The starting design is a 66-residue minibinder with two helices, and the model finds no reliable position for it on its target, a bacterial 5'-deoxynucleotidase. All structures and effects on binding described here come from computation, not experiment.

Target sequence: MNVTDLKKILKVFLTLQWAKELPRQGFIALGFKRNEADSVAAHSFVTALLAYFLAKQLQKEEIKIDAEKVLKMGLVHDIGETIVGDVGTFVKGMAGGVFKNIEEEGVKALVEGLDSKKEIIDLVEEYNERKSLEARLVKAADNLDALAQAKGVPGAQDALKYFKRVYHITKFDWHKKAVDMILSGEVEPARSWQKEDYVRH

Starting design: MSVVEFVVWTAVAYAKIIIKLAKKMSEKEKKIALALYPYFLYNMMPFARRMLRRQRRRGGRGGRRR

This is the structural model for those sequences.
């Protein structure tokens, strides 16, 4: 690997450090304290893993889906926000295609130096078009990650209905069931790594 | 990178993108794009305050006027 190509990669890597600091603006609107809001990077990491787990399950059910593409798409779907920031679902709805175009230009600017730039741009554009099975799956995972964060906010109950609007885009029956399970508390986080578990039985 | 440098960098990046897209935008779309800019800056203020608090704690001495 020559030094010029390494420098281009490191420039993107160092720019992406801001995604670890940029707060998710939708949560601020729900009443999260700004210093406790989820970051763009934290959201993207969990969304990508959830989308990948769901894709692998669909493959086991003999549904044709590209799980590796889903993983990549989940990781990069919000990287343009490193440049342009997050504006939340309500503002995106009001802005229509204007924000989408701005975000996509942000992605192009971020990855311009990379040989992989076309793949990354194409993944983000496919996600934003919301038509492919992979894009709809990642959108469902995006929605579920945001819901899991919003569920713990006392003043956010009126906003929970807006998480259901995405069903007309995602169109998965299991997506609606997943939302219901998270909201009811039927499924809870694992507890096997709690301090009490390591002390003694 | 200081909080001031970050805010300036993001504001300049956003402005450059708007200028690039302006030729392809209708007048309505331009108004929406311009409205998004103040909204973006407003939402960055609490982030900038958090970064300033981190810098003060790292700088050391009881947080007085630093």
């Amino acid at each position: 690997m020559n030094v010029t190509d390494l420098k281009k990669i490191l420039k993107v890597f160092l720019t992406l450090q801001w995604a670890k600091e940029l707060p998710r603006q939708g949560f601020i609107a729900l009443g999260f304290k700004r210093n406790e809001a989820d970051s763009v990077a934290a959201h993207s990491f969990v969304t990508a893993l959830l989308a990948y787990f769901l894709a692998k399950q669909l493959q086991k059910e003999e549904i044709k889906i590209d799980a590796e593409k889903v993983l990549k798409m989940g990781l990069v779907h919000d990287i343009g926000e490193t440049i342009v920031g997050d504006v939340g679902t309500f503002v995106k709805g009001m802005a229509g295609g204007v924000f989408k175009n701005i975000e996509e230009e942000g992605v192009k600017a971020l990855v311009e130096g990379l040989d992989s730039k076309k793949e990354i741009i194409d993944l983000v554009e496919e996600y934003n078009e919301r038509k492919s099975l992979e894009a709809r799956l990642v959108k469902a995972a995006d929605n579920l990650d945001a819901l899991a964060q919003a569920k713990g906010v006392p003043g956010a109950q009126d906003a929970l209905k807006y998480f259901k609007r995405v069903y007309h885009i995602t169109k998965f029956d299991w997506h609606k069931k997943a939302v219901d399970m998270i909201l009811s508390g039927e499924v809870e986080p694992a507890r096997s790594w709690q301090k009490e578990d390591y002390v003694r039985h | 990178m200081s909080v001031v440098e970050f805010v300036v960098w993001t504001a300049v990046a956003y402005a450059k993108i708007i200028i690039k897209l302006a030729k392809k935008m209708s007048e309505k779309e331009k108004k929406i794009a311009l409205a998004l800019y103040p909204y973006f800056l407003y939402n960055m203020m609490p982030f900038a305050r958090r970064m300033l608090r981190r810098q003060r704690r790292r700088g050391g001495r009881g947080g007085r006027r630093r």

Each step makes replacements in the reference, the best binder so far.

## Step 1

Phenylalanine 6 changes to arginine, tyrosine 39 to leucine and phenylalanine 47 to leucine, all without defined contacts beforehand. Predicted binding is about the same, and the binder remains unplaced.

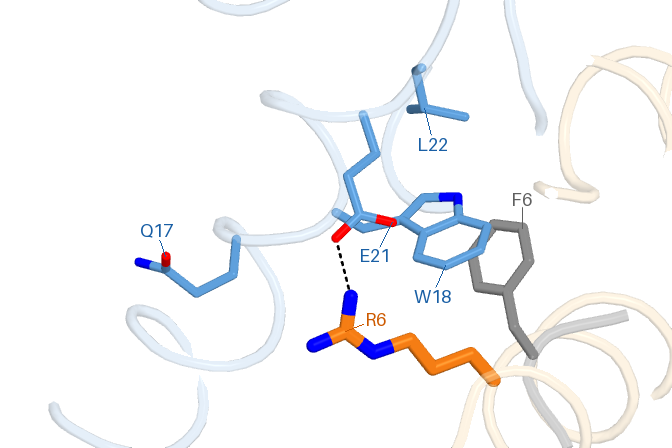
Phenylalanine 6 (gray, old) to arginine (orange, new), with target Trp18, Glu21 and Leu22 in blue. In every panel, a dashed line is a polar contact in that particular model; the text counts only contacts that most of the models share.

## Step 2

The replacements are phenylalanine 6 to tyrosine, isoleucine 18 to glycine and isoleucine 32 to arginine. Together they are expected to hurt. There are no dependable contacts to explain this, though glycine may destabilize the first helix.

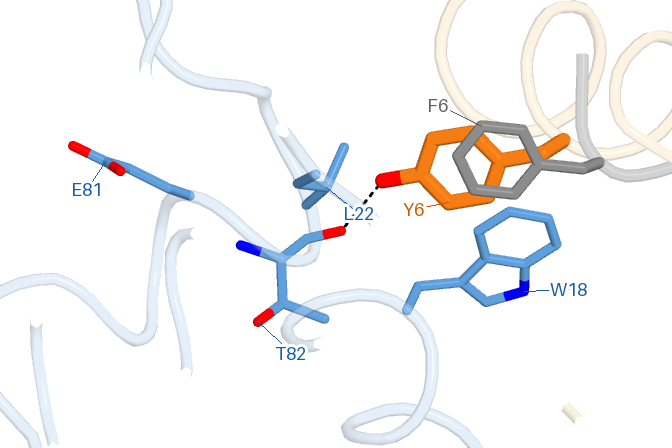
Phenylalanine 6 to tyrosine, with target Trp18, Leu22 and Thr82.

## Step 3

Methionine 1 changes to isoleucine, isoleucine 17 to glutamine and methionine 25 to tyrosine. By the model, this variant is less likely to bind. Its placement remains uncertain, and so does the cause.

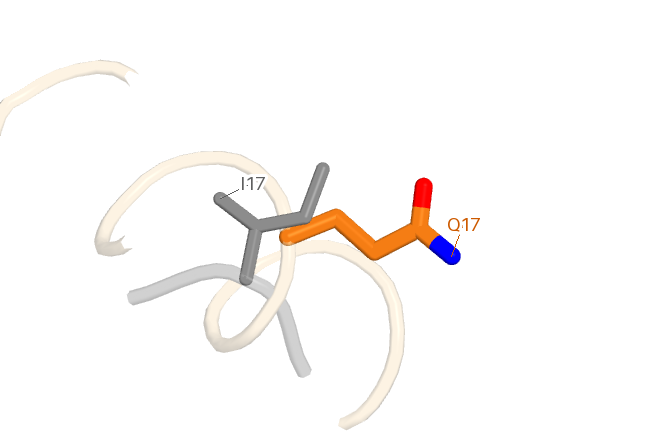
Isoleucine 17 to glutamine, with the old binder overlaid on the new pose.

## Step 4

On the second helix of the still unplaced binder, lysine 28 changes to glutamate. This is expected to help greatly, and the variant becomes the reference. The binder now has a defined position, with both helices against the target. Glu28 itself makes no lasting target contact, so the charge reversal may act indirectly.

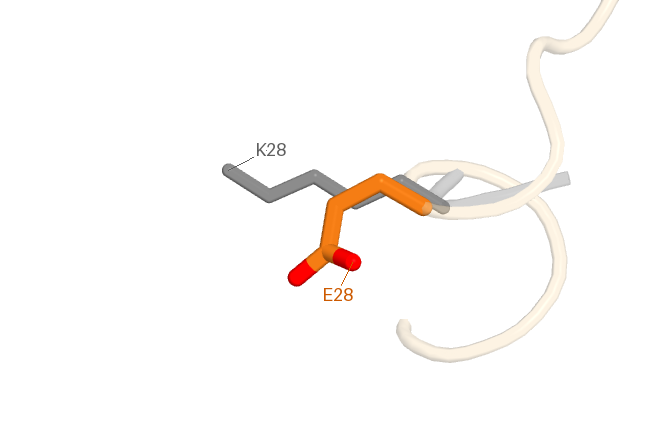
Lysine 28 to glutamate, with no target residue near enough to show.

## Step 5

Tyrosine 14, against target Val84 and Ile102, changes to tryptophan; tyrosine 39, against target Val87 and Val91, to methionine; and arginine 54, paired with target Glu21, to lysine. Expected binding hardly moves, so the reference stays.

Trp14 keeps both partners and adds a hydrogen bond to the backbone of target Val84. Met39 retains only target Val91, Lys54 preserves the salt bridge, and binder Phe47 reaches target Pro23. Gains and losses may cancel.

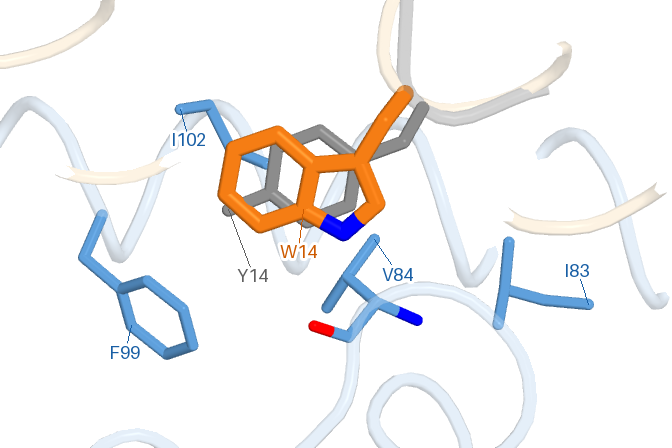
Tyrosine 14 to tryptophan, with target Val84 and Ile102.

## Step 6

Phenylalanine 47, nestled against target Trp18, Glu21 and Leu22, changes to isoleucine. The model rates the variant far less likely to bind and can no longer place it. A smaller, branched side chain probably cannot replace the ring's broad surface.

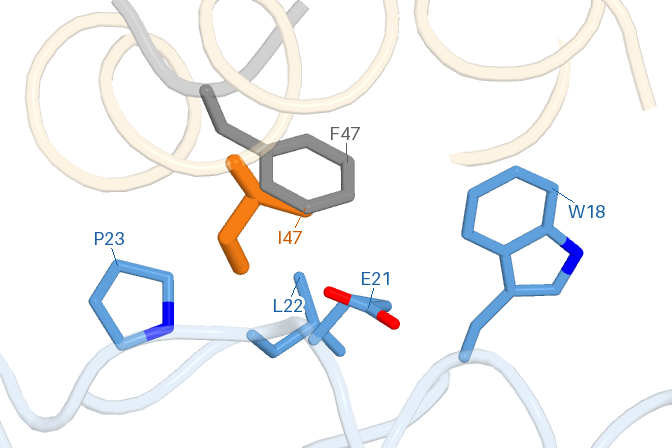
Phenylalanine 47 to isoleucine, overlaid on the earlier pose, with target Trp18, Glu21 and Leu22.

## Step 7

Isoleucine 32, which rests on target Ala95 and Val98, changes to arginine. This is expected to hurt severely. The binder loses its defined position, plausibly because this nonpolar patch offers a charge no partner.

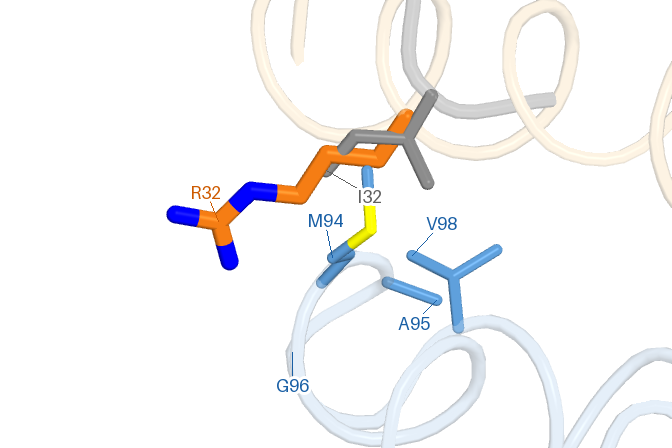
Isoleucine 32 to arginine, with target Ala95 and Val98.

## Step 8

Tyrosine 39, covering target Val87 and Val91, changes to leucine, this time alone. Binding becomes far less likely by the model, and placement is unreliable. Since methionine is tolerated within the step 5 combination, leucine may lack the necessary reach or flexibility.

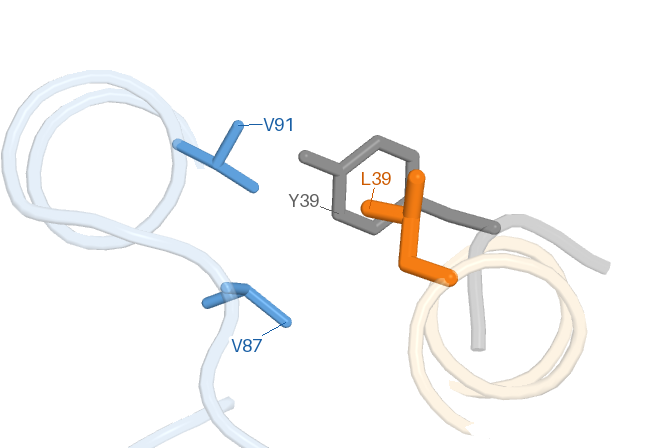
Tyrosine 39 to leucine, with target Val87 and Val91.

## Step 9

Tyrosine 14 changes to leucine, isoleucine 17 to threonine and methionine 25 to isoleucine. On the target, the first contacts Val84 and Ile102, the second Ile102 and Glu105, and the third grazes Val98. The set is expected to hurt greatly. No clear binding position survives, perhaps because packing around target Ile102 thins, but no single replacement can be blamed.

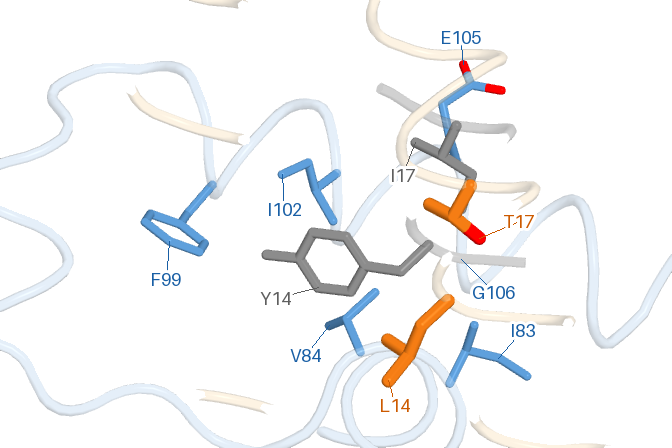
Isoleucine 17 to threonine and tyrosine 14 to leucine, with target Val84, Ile102 and Glu105.

## Step 10

Alanine 13, in marginal contact with target Ile83, changes to methionine. The variant is much less likely to bind, by the model, and has no settled position. Methionine's long side chain may fit poorly here.

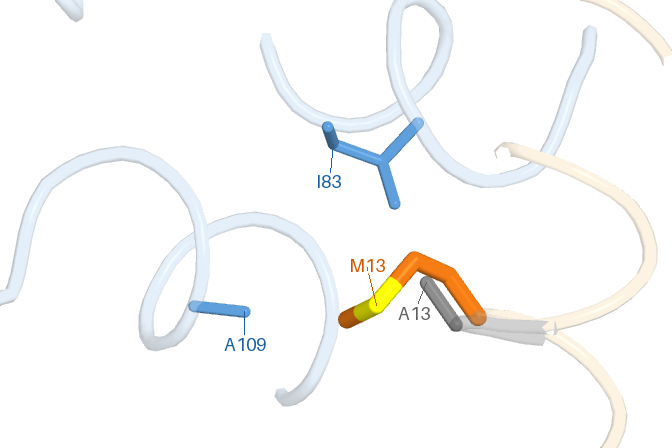
Alanine 13 to methionine, with target Ile83 and Ala109.

## Step 11

Phenylalanine 6, against target Trp18 and Leu22, changes to tyrosine; alanine 13, grazing target Ile83, to isoleucine; and phenylalanine 40, against target Val84, to tyrosine. Together they are expected to help greatly, giving a new reference.

Tyr6 keeps target Trp18, loses Leu22 and hydrogen-bonds to the backbone of target Thr82. Ile13 sits firmly on target Ile83, and Tyr40 stays on target Val84. The added hydrogen bond and fuller packing are likely contributors, though their effects cannot be separated.

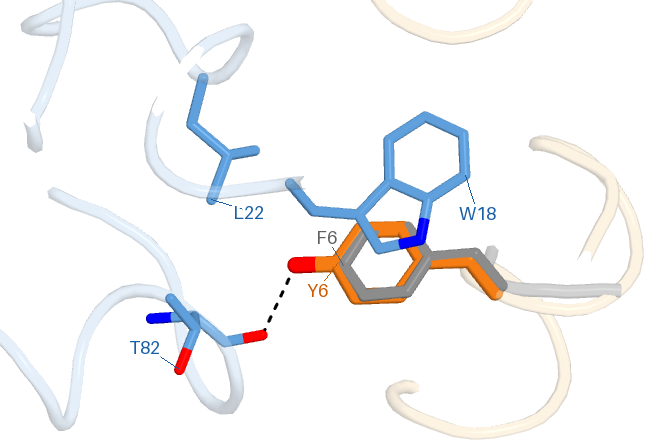
Phenylalanine 6 to tyrosine, with target Trp18, Leu22 and Thr82.

## Step 12

Threonine 10 changes to valine, proline 46 to alanine, arginine 50 to methionine and glutamine 55 to glutamate. The first touches target Ile83, the next two target Arg34, and the last has no steady partner. By the model, the variant is more likely to bind, and it becomes the reference.

Those contacts persist, Met50 adds target Asn35, and binder Tyr40 gains a hydrogen bond to the backbone of target Ile83. Glu55 stays free. Possible benefits include a more hydrophobic partner for target Ile83, less repulsion near target Arg34 and a steadier helix without proline.

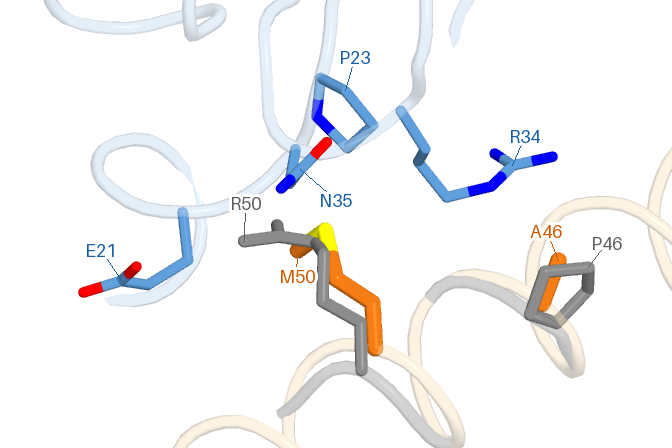
Arginine 50 to methionine and proline 46 to alanine, with target Arg34 and Asn35.

## Step 13

Tyrosine 14, spanning target Val84 and Ile102, changes to alanine. The replacement is expected to hurt. Ala14 only brushes target Ile83, while binder Ile18 picks up target Ile102 and binder Lys20 loses its packing against target Glu105. The rearrangement apparently fails to make up for the missing ring.

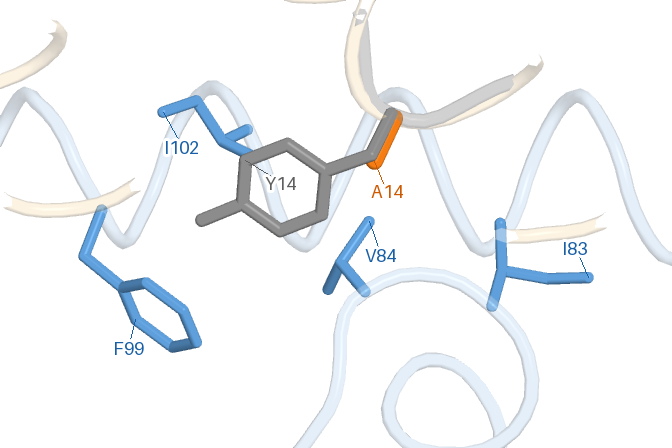
Tyrosine 14 to alanine, with target Ile83, Val84 and Ile102.

## Step 14

Lysine 20, which forms a salt bridge with target Glu105, changes to asparagine. Predicted binding is essentially unchanged, and the reference keeps lysine. Asn20 has no steady target contact, suggesting that the bridge contributes little.

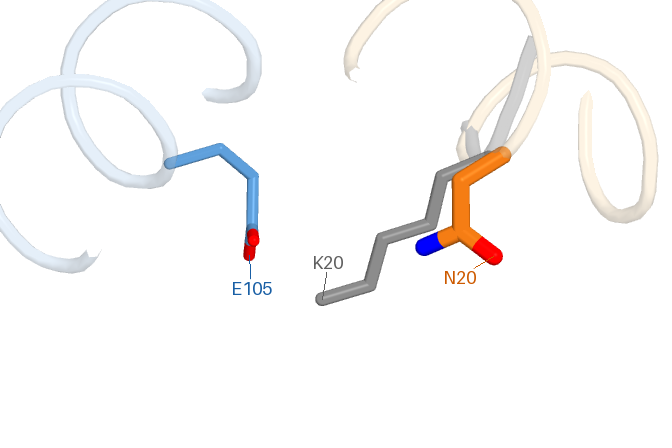
Lysine 20 to asparagine, with target Glu105.

## Step 15

Glutamate 29, on target Val98, changes to tyrosine; methionine 50, on target Arg34 and Asn35, to aspartate; and arginine 54, paired with target Glu21, to tyrosine. The model finds this variant less likely to bind.

Tyr29 keeps its partner, and Asp50 forms a salt bridge with target Arg34 but leaves Asn35. Tyr54 loses the bridge to target Glu21, and binder Ala46 parts from target Arg34. These losses may outweigh the new charge pair.

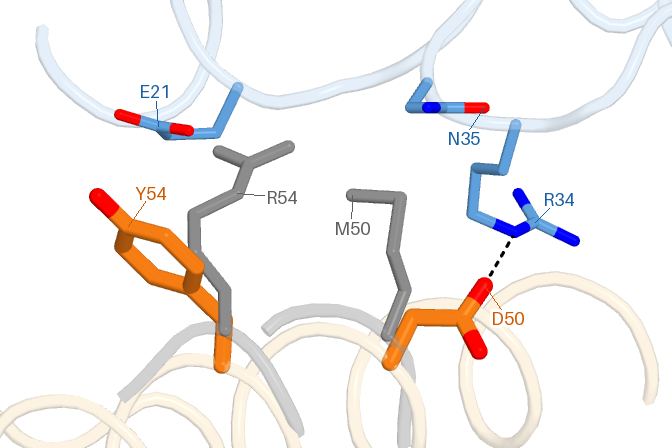
Methionine 50 to aspartate and arginine 54 to tyrosine, with target Glu21, Arg34 and Asn35.

## Step 16

Tyrosine 6 changes to phenylalanine, valine 10 to phenylalanine, isoleucine 32 to tryptophan and phenylalanine 47 to aspartate. Their respective target partners are Trp18 and Thr82; Ile83; Ala95 and Val98; and Trp18 and Glu21 through Pro23. The combination is expected to hurt badly, and the binder cannot be reliably placed. Asp47 near target Glu21 is one suspect, alongside crowding at binder positions 10 and 32 and the lost hydroxyl of Tyr6.

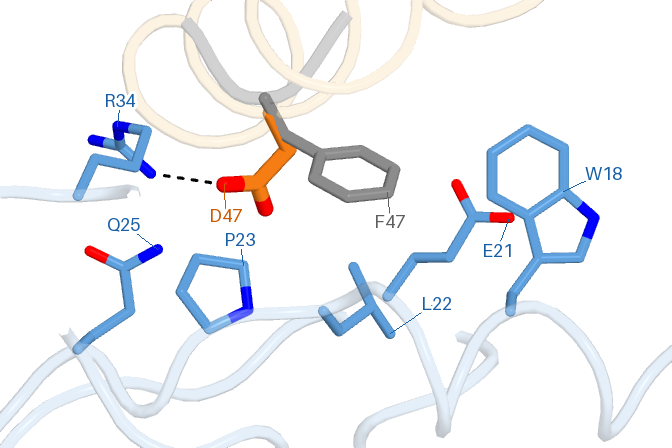
Phenylalanine 47 to aspartate, with target Trp18, Glu21, Leu22 and Pro23.

## Step 17

Tyrosine 14 changes to valine, lysine 20 to isoleucine, glutamate 29 to methionine and tyrosine 39 to phenylalanine. The old residues touch, in turn, target Val84 and Ile102; Glu105; Val98; and Val87 and Val91. By the model, binding is far less likely, with no dependable placement. Losing the ring at position 14 may contribute, but alanine there costs less, so valine's branching or the other replacements probably matter too.

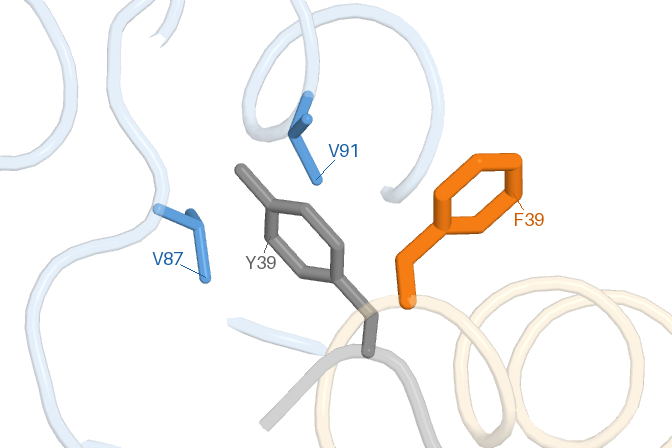
Tyrosine 39 to phenylalanine, overlaid on the earlier pose, with target Val87 and Val91.

## Final design

The best design is the step 12 reference, carrying the replacements from steps 4, 11 and 12. By the model, it is far more likely to bind than the start and has a well-defined interface.

Final sequence: MSVVEYVVWVAVIYAKIIIKLAKKMSEEEKKIALALYPYYLYNMMAFARMMLRRERRRGGRGGRRR

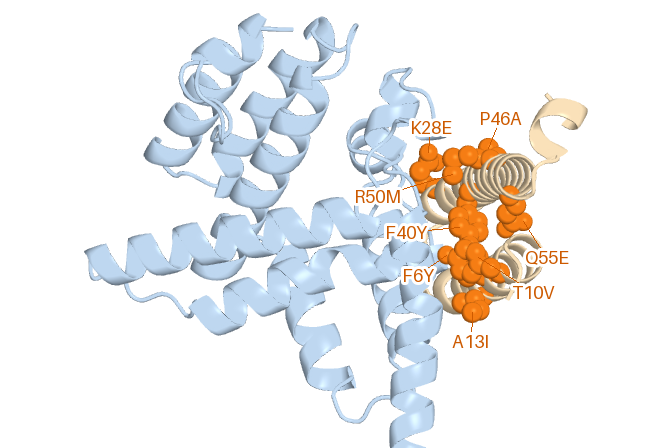
The final complex, with the target pale blue, the binder pale orange and side chains that differ from the start as orange spheres.

The predictions favor a largely hydrophobic binder face built around aromatic residues: Phe47 against target Trp18 and Glu21 through Pro23, a large ring at position 14 across target Val84 and Ile102, and Tyr39 over target Val87 and Val91. Ile32 suits the nonpolar patch at target Ala95 and Val98. Away from direct contact, glutamate is strongly preferred to lysine at binder position 28.

Other preferences rest on combined replacements: tyrosines at binder positions 6 and 40 that hydrogen-bond to the target backbone, branched nonpolar residues at 10 and 13 against target Ile83, and methionine at 50 beside target Arg34. A positive charge at 54 may be worth keeping for target Glu21, whereas the salt bridge from Lys20 appears dispensable.

The predictions argue against isoleucine at binder position 47, leucine at 39, alanine at 14, arginine at 32 and methionine at 13. Most of these are nonpolar, which suggests that this target needs side chains of matching shape as well as hydrophobic character.